# Designing a nanobody against a DUF5615 protein

The target is a DUF5615 domain-containing protein from Chromatiales, possibly one domain of it. Its site pairs an acidic loop with neighbouring helices bearing both greasy and polar side chains.

Target sequence: MKVLCDVHMPYRLVNQRRERGVDATHVNRILDGSETKDSEVAAFADANAMVLISKDRDFRDSHFLSGTPARLLRVTLGNLSNTALLALFEEHWDALACALAESPRYVELDSGGVIVFETTAHRTSW

Starting nanobody: QVQLVESGGGLVQAGGSLRLSCAASGSVSSISLMGWYRQAPGKERELVAAITIRRGKTYYADSVKGRFTISRDNAKNTVYLQMNSLKPEDTAVYYCAALLRSDAKFYWGQGTQVTVSS

All structures and binding outcomes here come from computation, with nothing measured. Numbering is sequential along each chain rather than by an antibody scheme. Every mutation is in the binder and is made on the current lead, initially the starting nanobody.

## Step 1

What do S32L and L33F in CDR1 do alongside F106M in CDR3?

Prediction: Affinity falls sharply. Binder S32 originally hydrogen-bonds to target E40, while binder L33 and F106 share target F44. The variant docks differently, with these positions against target R60, F64, L65, E118 and T120. No single mutation can be blamed.

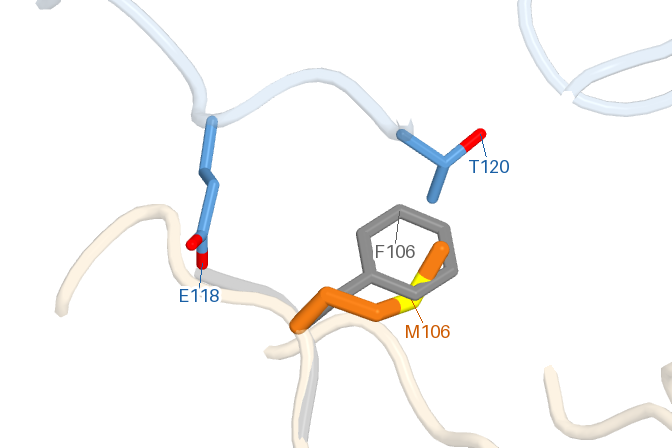
F106M near target E118 and T120, with the old binder laid onto the new pose (old side chain gray, new orange, target residues blue). Only one of the repeated predictions is pictured each time, with dashes for its possible hydrogen bonds; the discussion ignores those that don't recur across predictions.

## Step 2

How does K57S in CDR2 fare?

Prediction: It outperforms the start in silico and becomes the current lead. The lysine lies against target R29 and hydrogen-bonds to the target N28 backbone, whereas serine makes no lasting contact. Lost contacts cannot explain the gain, but removing a positive charge beside an arginine may help.

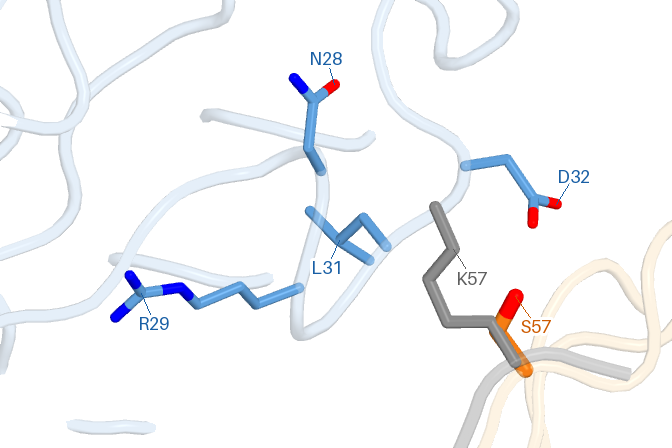
K57S with target N28, R29, L31 and D32.

## Step 3

What follows from combining L33F, T52A and R101W, one in each CDR?

Prediction: Affinity rises, and all three carry forward. Binder F33 adds target L31 to its contact with F44, plausibly filling a hydrophobic patch. Binder A52 keeps target L31 but gives up threonine's hydrogen bond to D32, which binder R54 now engages. Binder W101 rests on target E40 without arginine's salt bridge. The credit is shared.

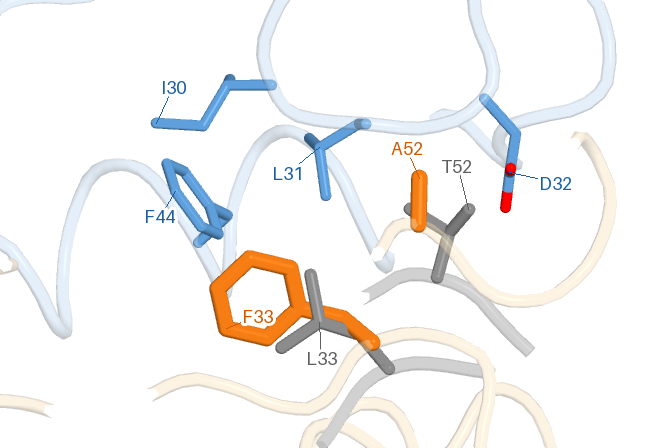
T52A and L33F with target I30, L31, D32 and F44.

## Step 4

What happens with A52V, R54K and R55W in CDR2?

Prediction: The variant scores far below the current lead and has no reliable docking. In the lead, binder A52 touches target L31, R54 forms salt bridges with target D32 and E40, and R55 hydrogen-bonds to target D32. Disrupting this polar network may be costly, though crowding by valine could also contribute.

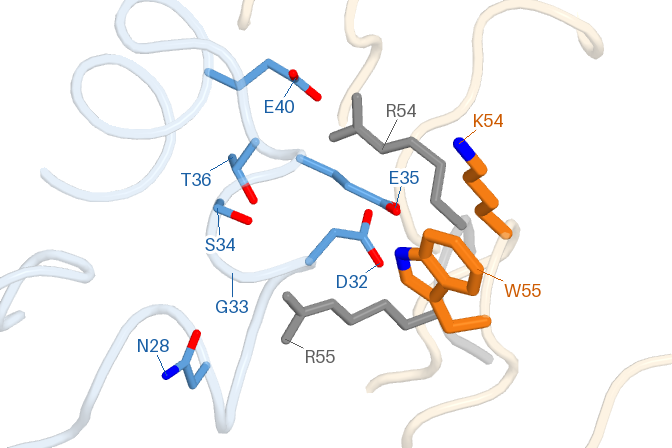
R54K and R55W, laid onto the earlier pose, near target D32, E35 and E40.

## Step 5

How does L99V in CDR3 compare?

Prediction: Affinity drops steeply, and the model cannot place the binder with confidence. Binder L99 lies against target E40. Valine is shorter and branches nearer the backbone, so it probably fits this spot poorly.

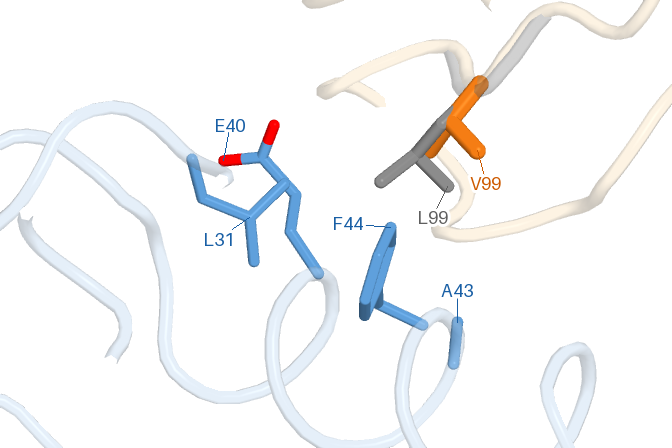
L99V, laid onto the earlier pose, near target E40, A43 and F44.

## Step 6

What is the effect of I53L in CDR2?

Prediction: Affinity is essentially unchanged, so the current lead stays. Either side chain only grazes target D32. Binder R54 and R55 gain contacts with target E35, without evident benefit.

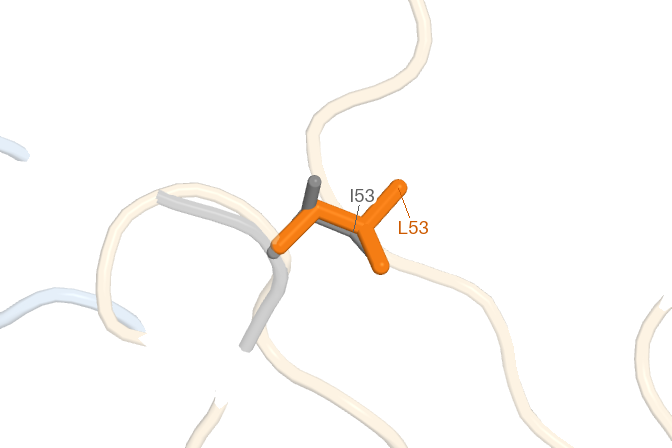
I53L, with no target residue close enough to be drawn.

## Step 7

What about I53L together with S57I and Y59W, all in CDR2?

Prediction: This trio outperforms the current lead in silico and replaces it. Binder I57 packs against target R29, which serine does not reach, and adds no charge. Binder W59 offers target I30 a broader ring than tyrosine does. Since I53L alone is neutral, the gain probably involves one or both of the others.

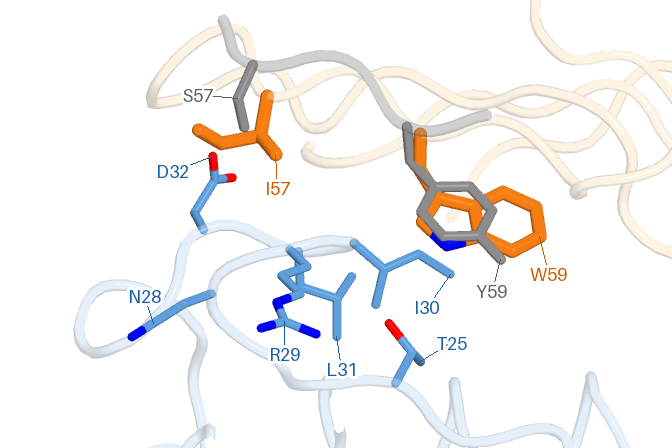
Y59W and S57I with target N28, R29, I30 and L31.

## Step 8

Where does F33V in CDR1 leave the design?

Prediction: It scores far below the current lead. Phenylalanine spans target L31 and F44, while valine holds no consistent contact, presumably for lack of reach. Binder R54 also loses hydrogen bonds to the acidic loop and its salt bridge with target E40.

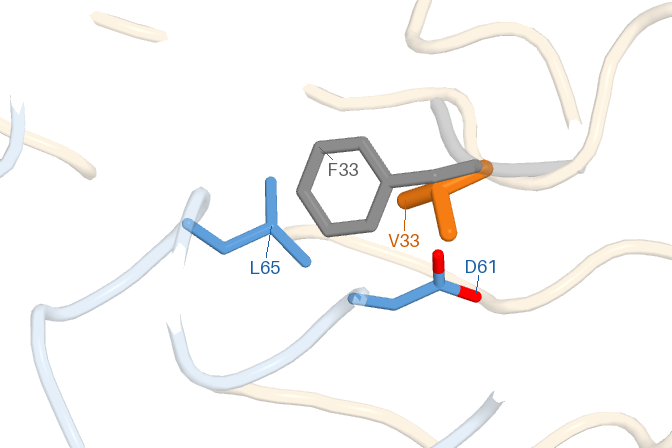
F33V near target D61 and L65, with the old binder laid onto the new pose.

## Step 9

How do S32Y in CDR1 and G56R and I57V in CDR2 perform together?

Prediction: Affinity falls a long way. Binder Y32 trades serine's hydrogen bond for one to the target E40 backbone and adds packing on target L31 and E40. Binder position 56 stays peripheral, and V57 still meets target R29. Binder R54 loses some loop contacts, hinting that added bulk disturbs its placement.

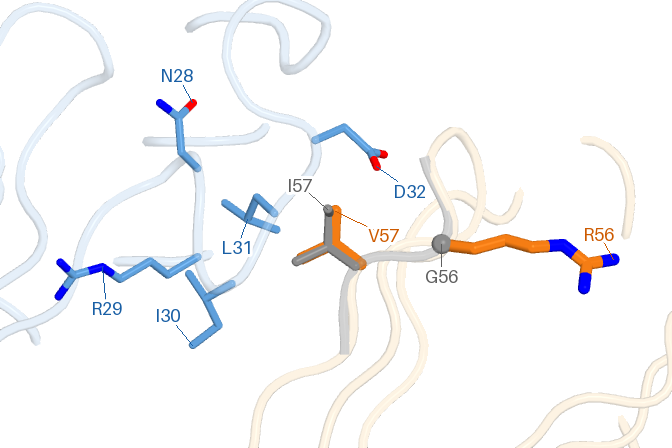
I57V and G56R with target R29, L31 and D32.

## Step 10

What does L99I do in CDR3?

Prediction: The variant underperforms in silico. Isoleucine keeps target E40 and adds F44, but binder W101 loses its contact with target E40. As with valine, branching close to the backbone may be a poor fit.

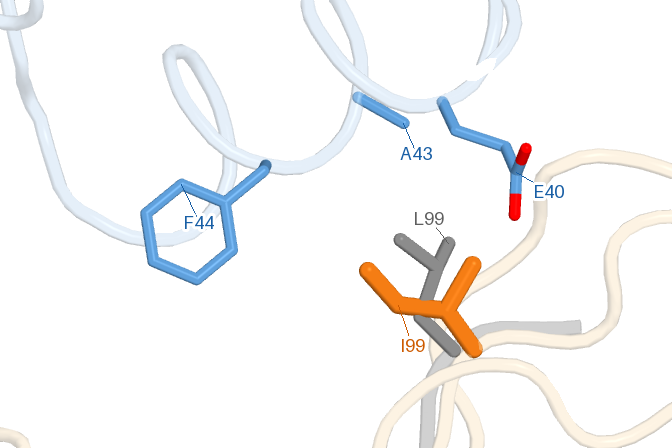
L99I with target E40, A43 and F44.

## Step 11

What comes of F33I, W59Q and F106L, spread across the CDRs?

Prediction: Affinity falls heavily. The original aromatic rings cover target L31, I30, F44 and A47. Without them, the binder settles elsewhere, around target F64, L65 and W126. Together the rings probably anchor it at the original site.

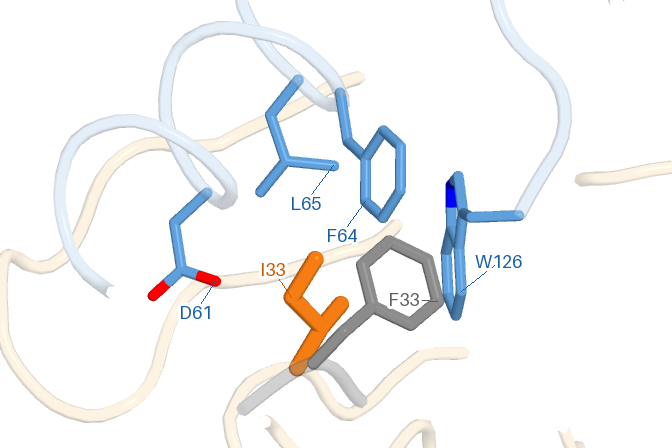
F33I near target D61, F64, L65 and W126, with the old binder laid onto the new pose.

## Step 12

How does F33Y in CDR1 fare with R54F and G56L in CDR2?

Prediction: The combination scores far below the current lead. Binder Y33 retains target L31 and F44, and L56 remains marginal. Binder F54 keeps its backbone hydrogen bond to target D32 but loses arginine's links to target E35 and E40. That loss is a likely cause, though it is not tested alone.

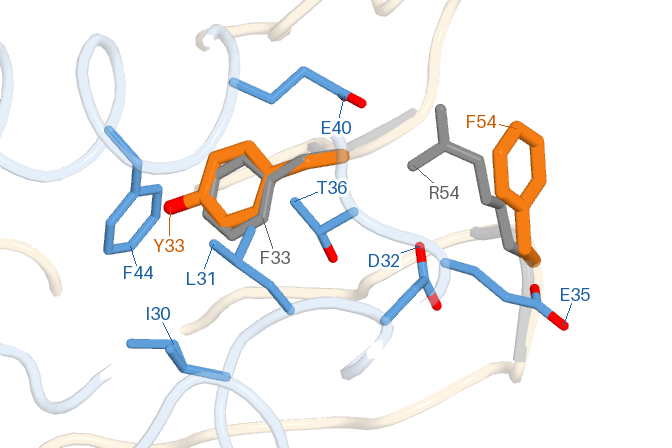
R54F and F33Y with target L31, D32, E35, E40 and F44.

## Step 13

What if A52T, I57K and W101R restore three starting residues in CDR2 and CDR3?

Prediction: Affinity falls. Binder T52 regains its hydrogen bond to target D32, K57 bonds to the target backbone, and R101 forms a salt bridge with target E40. However, binder R54 loses its hold on target D32, and lysine again sits beside target R29. Either could offset the new polar contacts.

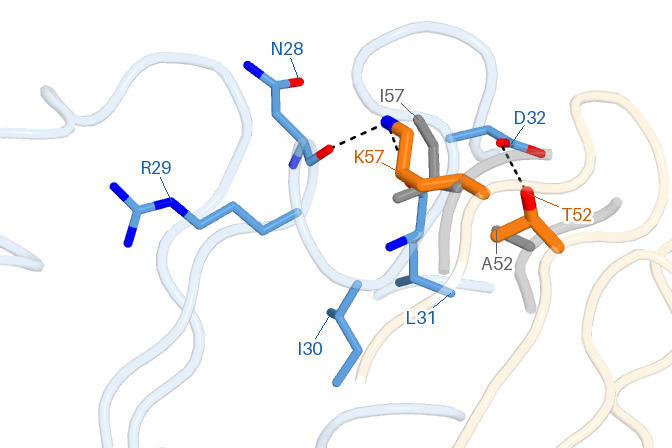
I57K and A52T with target N28, R29, L31 and D32.

## Step 14

What do R55K and G56N in CDR2 do with W101Y in CDR3?

Prediction: The variant scores level with the current lead, which is retained. Binder K55 still packs against target D32 and E35, though without arginine's salt bridge. Binder N56 stays peripheral, and Y101 touches target K37 as well as E40. Keeping a positive charge and an aromatic ring may preserve enough.

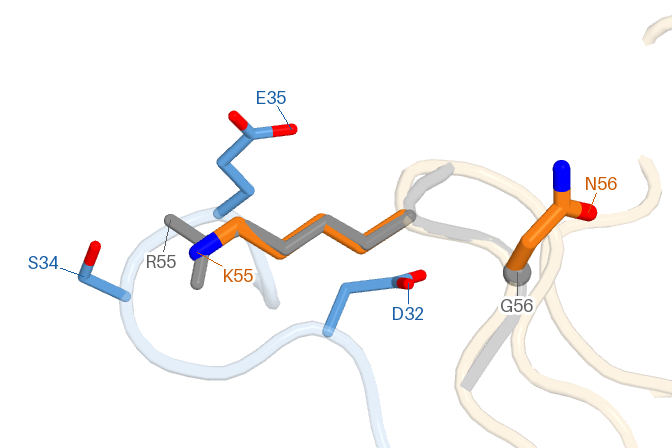
R55K and G56N with target D32, S34 and E35.

## Step 15

What happens with L99R in CDR3?

Prediction: It underperforms badly in silico, with no dependable binding position. Arginine could in principle pair with target E40, which leucine packs against, but a long, charged side chain probably cannot be accommodated here.

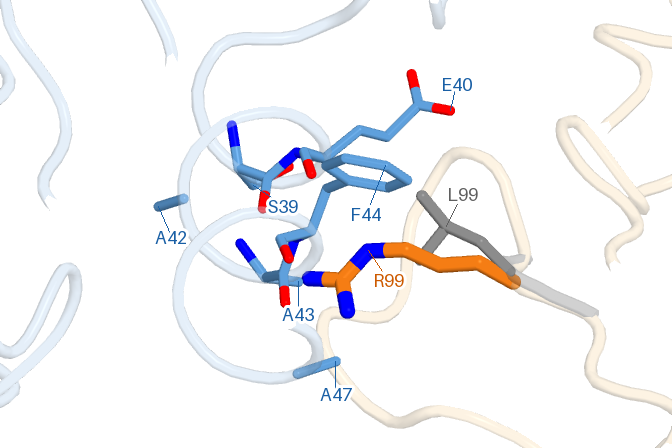
L99R, laid onto the earlier pose, near target E40, A43 and F44.

## What this target wants

The best design comes from step 7 and carries L33F, T52A, I53L, K57I, Y59W and R101W. It scores far above the start, with a confidently predicted interface.

Final nanobody: QVQLVESGGGLVQAGGSLRLSCAASGSVSSISFMGWYRQAPGKERELVAAIALRRGITWYADSVKGRFTISRDNAKNTVYLQMNSLKPEDTAVYYCAALLWSDAKFYWGQGTQVTVSS

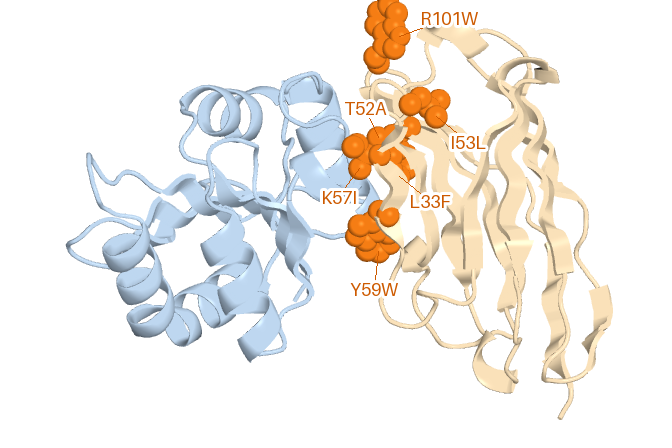
The final complex, with the target pale blue, the binder pale orange and side chains that differ from the start as orange spheres.

The predictions favor aromatic cover for the target's hydrophobic residues: binder F33 on target L31 and F44, W59 on I30, and F106 on F44 and A47. Around target E40, they favor the binder's small, polar S32, leucine at 99 and an aromatic ring at 101.

At the acidic loop, they favor arginine at binder 54 and a positive residue at 55, with small A52 nearby and uncharged I57 against target R29. Several of these preferences rest on grouped mutations. Binder 53 and 56 offer little direct contact, while framework Y37, L47 and D62 meet target N48, I30 and R18, respectively.

The models argue against shrinking binder F33 to valine, replacing L99 with valine, isoleucine or arginine, and putting lysine at 57. Extra hydrogen bonds or salt bridges do not by themselves raise predicted affinity.